The target is a late competence development protein of the ComFB family, from Acidithiobacillus sp. Its site is mostly helical, mixing hydrophobic side chains with acidic and basic ones.

Target sequence: MGRPINLFESLVEDVLRQFTDDEEEFCDAMAMALNGIQPHYYCRPETISMMNAAEAEMEDCRFQAEESAKKALTYVRHYPKPQKL

Starting antibody Fv: VH: DVQLQESGPSLVKPSQTLSLTCSVTGDSVTSDAWSWIRKFPGNRLEYMGYVYPSGFYFYNPSLKSRISITRDTSKNQYYLDLNSVTTEDTATYYCANEKNGYWGQGTLVTVSA VL: DIVLTQSPATLSVTPGNSVSLSCRASQSVLDWLHWYQQKSHESPRLLIKFASTLQSGIPSRFSGSGSGTDFTLSINSVETEDFGMYFCQQVLSSNSTFGGGTKLEIK

Computed backbone of the complex, before any changes:
């Protein structure tokens, strides 16, 4: 088995790719959105398929990802570029 | 250029399943979110649901037990199945790509005995 | 559900005049509100995304403003091709919703 994967990485990416083609904006919003969500790790890819097919509880995860991603994108657009290092 | 085209029956009997196809050209059904939206007589629009590139989806709660949205990547198509239809499901059905604001032409489906 | 209330239901205008269409959300949708135009026997056409961003290919006489719960679509110097239905859509929630529409018609 490889490293655990955070479920929210693919969910947040899916949302952001619908609303931005700017790679800097995407990266900044992705980081902010993921930092704003409690991570949900799994090790097996088939776990996602099973969760997606059956469960009302995945609705909450999708809602969280969508809300966090859209809030992050709004923030990044109004405050371009984090201060830098 | 992305183009979307709905196809399927224009008449469905009550209690049957309404099945529609959206054919996509100019983009992959796995690279964007794809949705179904319907317009009732009287100009009321209803968002039915969507599927993300990863396969995750959302269905309108009012349709949740009756709706399924699926994809076929080899044909570059996605589908709507709406079970147990009634005359209240009579509407013009649109497939759409929300990222770019592209909508299909729309297909009128009448549910009548 | 987030309810979007559009007003007025019908707006009669003489071409050349300017108009404003209102969309009010039952709770904040930030700037995640889009505006569509739909003419008879046509598909909806995206005009404004994110409350104020003009979609590519849309005439500059269209503009959008607002955030949170109160949104306005403005059309400066209405042209004859502008008559039809206008809908707002919120896309903040996964359960996306549309307003009831405003019909723009010739006076």
């Amino acid at each position: 088995m490889g490293r655990p994967i955070n479920l929210f990485e693919s969910l947040v990416e899916d949302v952001l790719r619908q609303f931005t083609d700017d790679e800097e904006e995407f990266c900044d919003a992705m980081a902010m959105a993921l930092n704003g969500i409690q991570p949900h790790y799994y090790c097996r890819p088939e776990t996602i398929s099973m969760m997606n097919a059956a469960e009302a509880e995945m609705e909450d995860c999708r809602f969280q990802a969508e809300e966090s991603a859209k809030k992050a994108l709004t923030y990044v657009r109004h405050y371009p570029k984090p201060q830098k290092l | 250029d992305v183009q979307l085209q709905e196809s399927g029956p224009s008449l469905v009997k009550p209690s049957q399943t309404l099945s529609l196809t959206c054919s996509v050209t100019g983009d992959s059904v796995t690279s964007d979110a794809w949705s179904w939206i319907r317009k009732f007589p009287g100009n009321r629009l209803e968002y039915m649901g969507y599927v993300y590139p990863s396969g995750f989806y959302f269905y309108n709660p009012s349709l949740k037990s009756r709706i399924s949205i699926t994809r076929d990547t080899s044909k570059n198509q996605y589908y709507l199945d709406l079970n147990s239809v009634t005359t209240e499901d009579t509407a013009t059905y649109y497939c759409a790509n929300e990222k770019n604001g592209y909508w299909g032409q729309g297909t009128l489906v009448t549910v009548s005995a | 559900d987030i309810v979007l209330t559009q007003s007025p239901a019908t707006l009669s205008v003489t071409p050349g005049n300017s108009v404003s269409l209102s969309c009010r959300a039952s709770q904040s949708v930030l700037d995640w509100l889009h505006w569509y135009q739909q003419k008879s026997h046509e598909s909806p056409r995206l005009l404004i995304k994110f409350a104020s961003t003009l979609q590519s290919g849309i005439p500059s006489r269209f503009s959008g403003s607002g955030s949170g719960t109160d949104f306005t679509l403005s059309i400066n110097s209405v042209e004859t091709e502008d008559f039809g239905m206008y809908f707002c859509q919120q896309v903040l929630s996964s359960n996306s919703t549309f307003g009831g529409g405003t019909k723009l018609e010739i006076k």

Every structure and outcome here is a model's prediction, and none comes from an experiment. Each variant is built on, and compared with, the best design so far, called the reference. Antibody residues are marked heavy or light and numbered sequentially along each chain; unmarked residues belong to the target.

## Variant 1

What does heavy Tyr57→Trp do in CDR-H2?

Result: It is predicted to be tolerated, and the reference stays. Both residues hydrogen-bond to Arg62 through their backbone, which needs no particular side chain. The larger ring also rests against Arg62, but heavy Phe56 loses Leu7 and heavy Lys99 stops packing against Gln18.

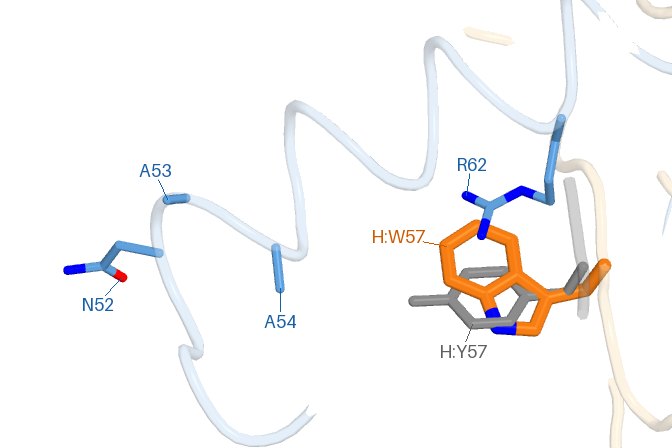
Heavy Tyr57→Trp near Asn52 and Arg62, with the old side chain gray, the new one orange and target residues blue. The close-ups each come from a single predicted structure, whose polar contacts are dashed; a bond that most other predictions lack is treated as absent in the text.

## Variant 2

How does heavy Tyr57→Thr + light Trp32→Gln fare?

Result: Computed binding goes down sharply, and no reliable pose emerges. In CDR-L1, light Trp32 had lain against Phe19, Lys70 and Leu73, hydrogen-bonding to Thr74 and the Lys70 backbone. Glutamine cannot supply that broad ring surface, a plausible cause, although the heavy replacement may contribute.

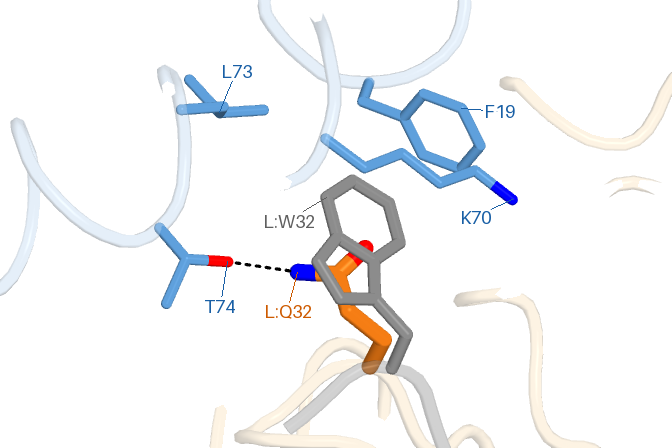
Light Trp32→Gln with Phe19, Lys70, Leu73 and Thr74.

## Variant 3

What follows from heavy Ser54→Val + light Ser96→Arg?

Result: The pair is expected to enhance affinity and becomes the reference. Heavy Val54 trades serine's hydrogen bonds to Asp14 for packing against it. In CDR-L3, light Ser96 had no stable partner, whereas arginine forms a salt bridge with Glu66, despite the positive Lys70 nearby. This variant alone cannot divide the credit.

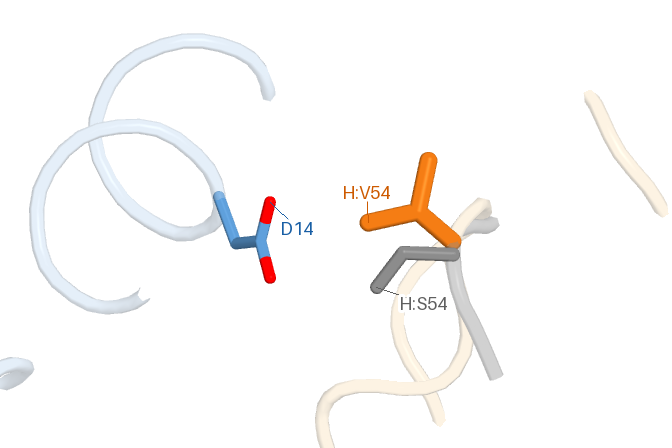
Heavy Ser54→Val beside Asp14, with the old binder laid onto the new pose.

## Variant 4

How does heavy Tyr52→Glu + light Ser94→Phe compare?

Result: It is expected to be a much weaker binder, and the model cannot place it with confidence. Heavy Tyr52 had packed against Val15, Gln18 and Glu66 and hydrogen-bonded to Glu66, while light Ser94 touched Phe63. A glutamate between Asp14 and Glu66 could be repelled, or the new ring could crowd CDR-L3.

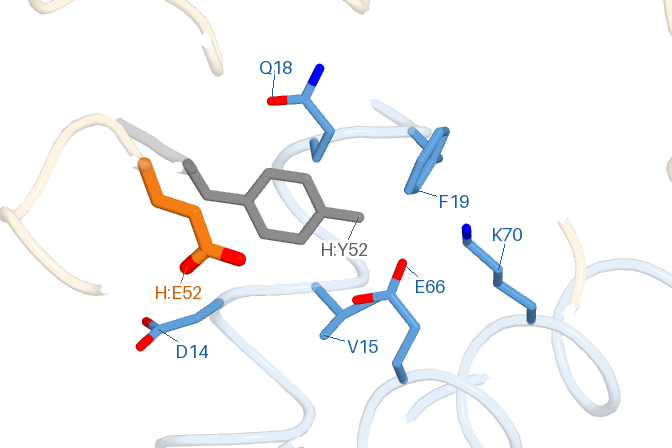
Heavy Tyr52→Glu among Asp14, Val15, Gln18 and Glu66, with the variant laid onto the earlier pose.

## Variant 5

What is the effect of heavy Tyr57→Arg + light Leu92→Glu?

Result: Computed binding is about level, so neither is kept. Heavy Arg57 retains the backbone bond to Arg62 and meets Met58, but lacks tyrosine's hydrogen bond to Glu55. Light Glu92 exchanges leucine's packing on Lys70 and Lys71 for a backbone bond to Lys70. Gains and losses may cancel.

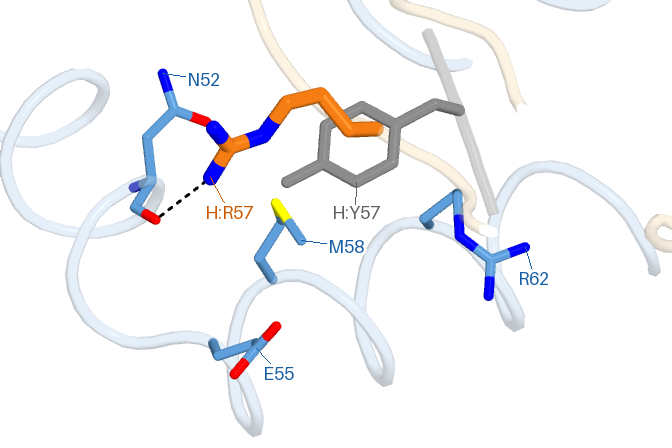
Heavy Tyr57→Arg with Asn52, Glu55, Met58 and Arg62.

## Variant 6

What happens with light Arg96→Asn?

Result: The replacement is predicted to be very damaging. Short, neutral asparagine finds no lasting partner, so the Glu66 salt bridge disappears, and heavy Tyr52 stops packing on Gln18 and Glu66. This single change suggests that the arginine matters in the gain of variant 3.

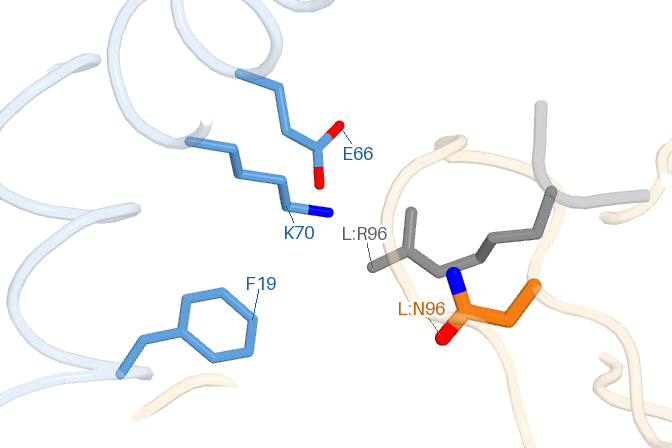
Light Arg96→Asn with Phe19, Glu66 and Lys70.

## Variant 7

Where does light Asp31→Tyr, in CDR-L1, leave the design?

Result: It is far inferior by the score, with no dependable pose. The aspartate only grazed Thr74 and His78, so lost contacts hardly explain the fall. Tyrosine may simply fit poorly in this version of the loop.

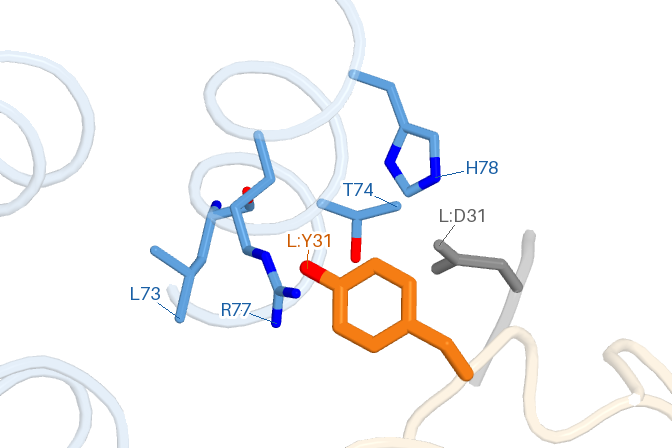
Light Asp31→Tyr with Leu73, Thr74, Arg77 and His78.

## Variant 8

What comes of heavy Asp32→Gly in CDR-H1?

Result: It is expected to reduce affinity. Aspartate hydrogen-bonded to Gln18, which glycine scarcely reaches. Light Asp31 gains a bond to Thr74, apparently too little compensation, and glycine may also loosen the loop.

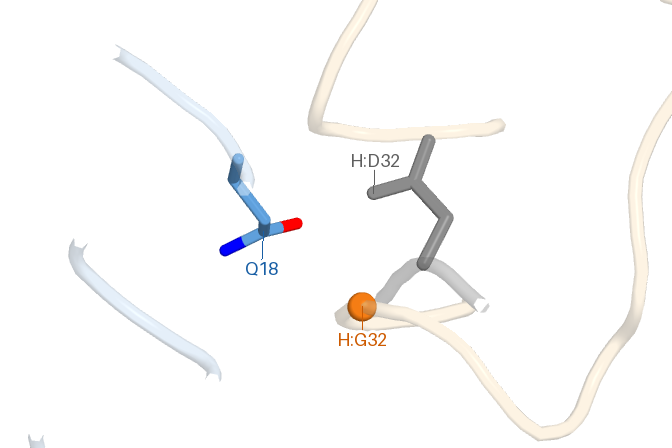
Heavy Asp32→Gly beside Gln18, with the old binder laid onto the new pose.

## Variant 9

How does heavy Tyr52→Val + light Leu92→Glu perform?

Result: Computed binding goes down steeply. Heavy Val52 touches only Asp14, giving up tyrosine's contacts with Val15, Gln18 and Glu66. Light Glu92 bonds to Lys70 through its backbone but sits near the like-charged Glu67. Since that glutamate was tolerated in variant 5, suspicion falls more on the short valine, though neither is tested alone.

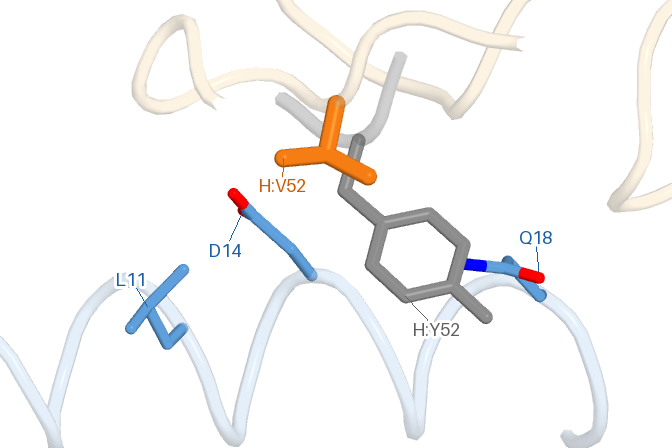
Heavy Tyr52→Val with Leu11, Asp14 and Gln18, the old binder laid onto the new pose.

## Variant 10

What does light Arg96→Lys change?

Result: A much weaker binder is expected. Lysine keeps the charge but only brushes Glu66, and heavy Tyr52 also loses its packing there. Together with the asparagine result, this suggests that the salt bridge needs arginine's reach and its broad guanidinium group.

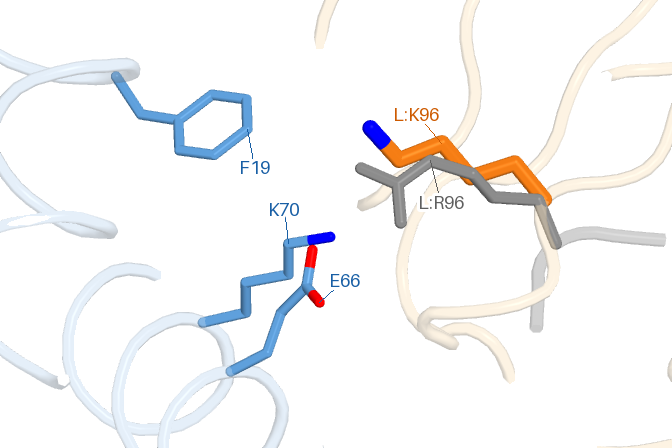
Light Arg96→Lys with Phe19, Glu66 and Lys70.

## Variant 11

How is light Leu30→Asp, in CDR-L1, judged?

Result: It is predicted to be advantageous and is carried forward. Leucine packed against Lys71 and Thr74, while aspartate holds no steady contact, so local contacts do not explain the gain. Elsewhere, heavy Phe56 picks up Leu7 and Met51 and heavy Tyr52 meets Arg62, as contacts with Phe63 fade. The binder may be settling differently.

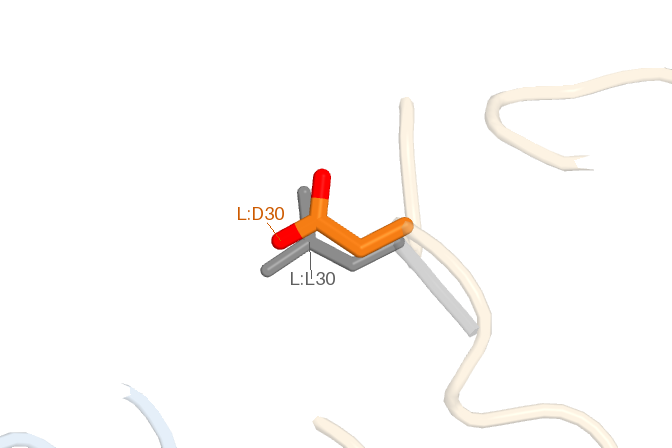
Light Leu30→Asp, with the old binder laid onto the new pose and no target residue close enough to draw.

## Variant 12

What does heavy Tyr52→Leu + heavy Phe56→Val bring?

Result: Expected affinity hardly moves, and the reference stands. Heavy Leu52 keeps only Asp14 from tyrosine's broad footprint. Heavy Val56 still touches Leu11, Met58 and Arg62 but loses Leu7, Ile48, Met51 and Cys61. Heavy Tyr50 gains a hydrogen bond to Arg62, which may offset some of the lost packing.

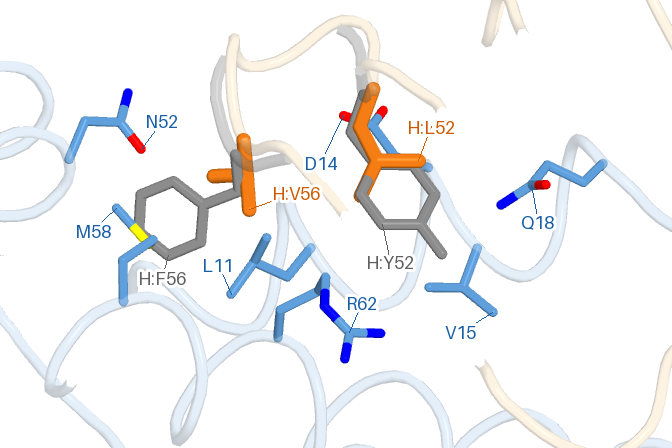
Heavy Phe56→Val + heavy Tyr52→Leu with Leu11, Asp14, Val15, Met58 and Arg62.

## Variant 13

And how does heavy Tyr52→Leu + light Asp31→Phe fare?

Result: This variant is superior by the score, and both replacements enter the reference. Heavy Leu52 again touches only Asp14, while heavy Tyr50 bonds to and packs against Arg62. Light Phe31 replaces a salt bridge to Arg77 with packing across Thr74, Arg77 and His78, whose flat groups can suit a ring.

Neither replacement is isolated. The contrast with tyrosine in variant 7 could reflect its hydroxyl or the different residues now at light 30 and heavy 52.

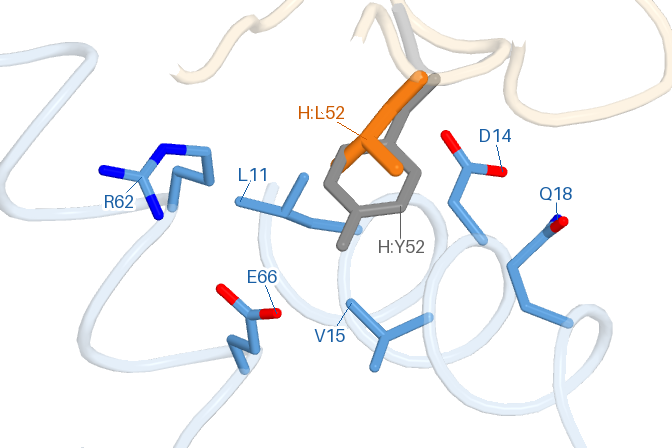
Heavy Tyr52→Leu with Leu11, Asp14, Val15, Gln18, Arg62 and Glu66.

## Variant 14

What is the outcome of heavy Phe56→Gly + light Phe50→Tyr?

Result: The pair is predicted to be severely damaging, leaving the pose uncertain. Heavy Phe56 had filled a largely hydrophobic patch including Leu7, Leu11, Ile48, Met51 and Met58, which glycine cannot cover. In CDR-L2, light Phe50 had rested on Phe19 and Arg77, where an added hydroxyl might also interfere.

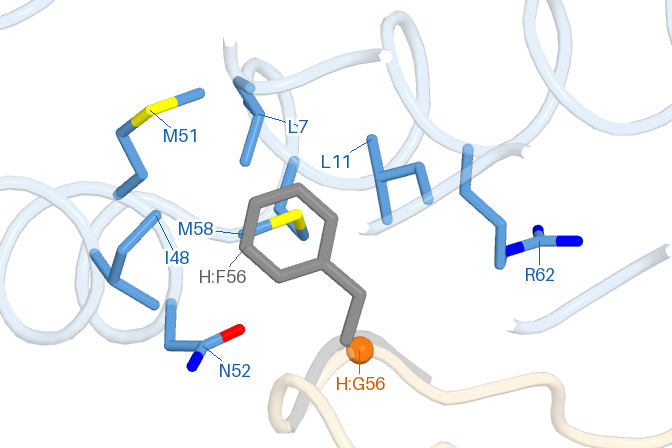
Heavy Phe56→Gly with Leu7, Leu11, Ile48, Met51 and Met58.

## Variant 15

How does heavy Tyr57→Met + heavy Phe58→Leu rank?

Result: It is inferior by the score. Heavy Met57 keeps Asn52 packing and the backbone bond to Arg62, but loses Glu55, Met58 and the hydrogen bond to the Asn52 backbone. Heavy Leu58 retains Arg62 and adds Glu66. Heavy Tyr50 and light Ser94 both release Arg62, so a weakened network around that residue may be responsible.

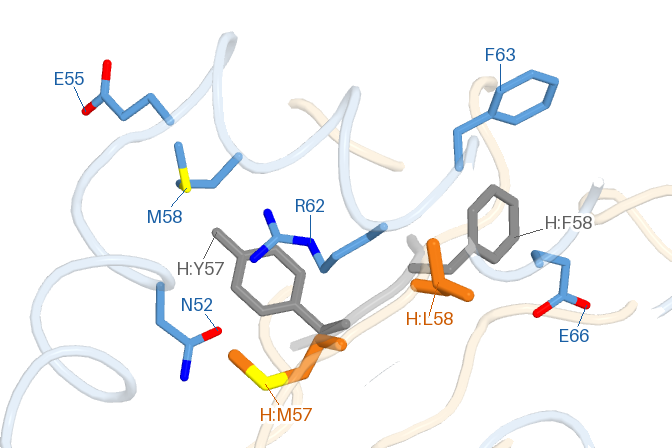
Heavy Tyr57→Met + heavy Phe58→Leu with Asn52, Glu55, Met58, Arg62 and Glu66.

## Variant 16

What results from heavy Phe56→Leu + light Phe31→Lys?

Result: Affinity is expected to fall greatly, and no convincing pose remains. One ring leaves the patch around Leu11 and Met58, the other leaves Thr74, Arg77 and His78. Valine at heavy 56 was tolerated in variant 12, so repulsion between the new lysine and Arg77 is an attractive but unproven explanation.

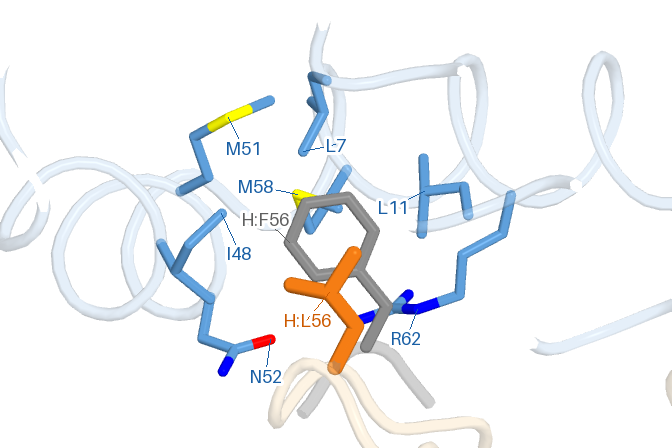
Heavy Phe56→Leu with Leu7, Leu11, Ile48, Met51 and Met58.

## Variant 17

What does light Ser94→Asp do in CDR-L3?

Result: It is predicted to be tolerated, without displacing the reference. Serine's hydrogen bonds to Arg62 and Glu66 give way to a salt bridge with Arg62. Heavy Tyr50 loses its bond to Arg62 and heavy Phe56 its packing there, so the charge pair seems to replace existing interactions more than add to them.

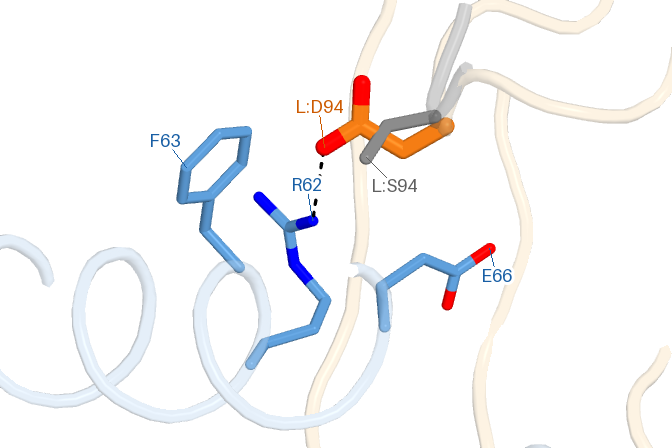
Light Ser94→Asp with Arg62, Phe63 and Glu66.

## Variant 18

How does heavy Tyr57→Phe + heavy Lys99→Thr turn out?

Result: Computed binding goes down markedly. Without the hydroxyl, heavy Phe57 loses the bond to the Asn52 backbone, along with Glu55 packing. In CDR-H3, heavy Thr99 keeps Gln18 but loses lysine's Arg17 contact and Asp21 salt bridge. Heavy Tyr50 also leaves Arg62. The lost salt bridge is a likely cost, but either replacement could matter.

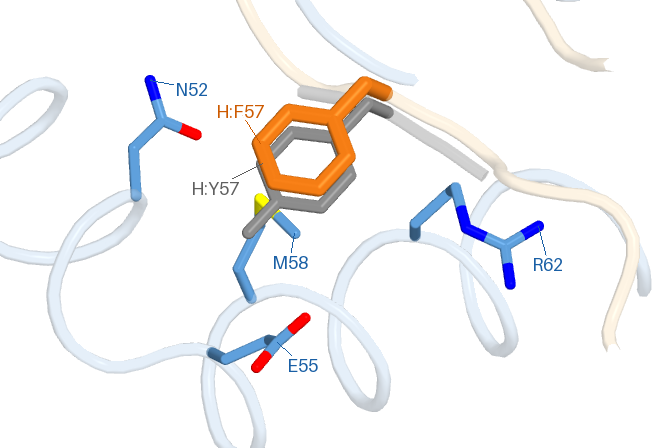
Heavy Tyr57→Phe with Asn52, Glu55, Met58 and Arg62.

## The final design

The best design is variant 13, carrying heavy Tyr52→Leu + heavy Ser54→Val + light Leu30→Asp + light Asp31→Phe + light Ser96→Arg. It is expected to be a much stronger binder than the start, and its interface is modelled confidently. In it, light Asp30 does reach the target, touching Thr74 and hydrogen-bonding to His78.

Final sequence: VH: DVQLQESGPSLVKPSQTLSLTCSVTGDSVTSDAWSWIRKFPGNRLEYMGYVLPVGFYFYNPSLKSRISITRDTSKNQYYLDLNSVTTEDTATYYCANEKNGYWGQGTLVTVSA VL: DIVLTQSPATLSVTPGNSVSLSCRASQSVDFWLHWYQQKSHESPRLLIKFASTLQSGIPSRFSGSGSGTDFTLSINSVETEDFGMYFCQQVLSSNRTFGGGTKLEIK

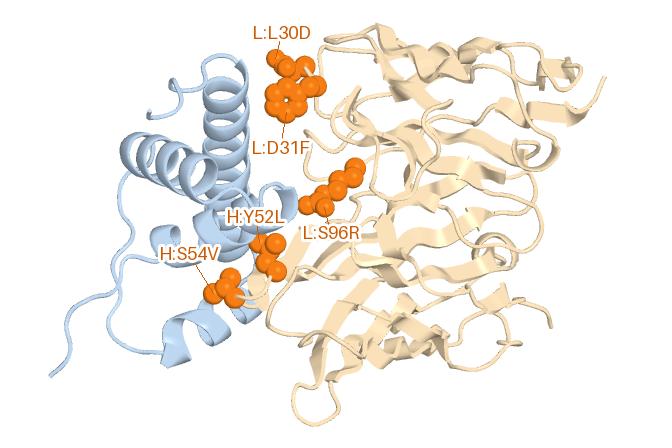
The whole final complex, with the target pale blue, the binder pale orange and side chains that differ from the start as orange spheres.

## What this target wants

The predictions favor hydrophobic cover on two patches: heavy Phe56 against Leu7, Leu11, Ile48, Met51 and Met58, and light Trp32 and Phe50 around Phe19. Light Phe31 extends this cover to Arg77 and His78, beside the favored light Asp30. Heavy Leu52 and Val54 suit the surface at Asp14.

The clearest charge preference is arginine at light 96 for Glu66, where neither lysine nor asparagine substitutes. The predictions also support keeping heavy Asp32 near Gln18 and, less certainly, heavy Lys99 for Asp21. Arg62 is held by heavy Tyr50, the backbone of heavy 57 and a small polar residue at light 94. Heavy 57 accepts some large side chains, but none tried improves on tyrosine.

Tyrosine at light 31 is disfavored, at least beside light Leu30. On the weaker evidence of paired replacements, the predictions also argue against glutamate or valine at heavy 52, glycine at heavy 56, glutamine at light 32 and lysine at light 31.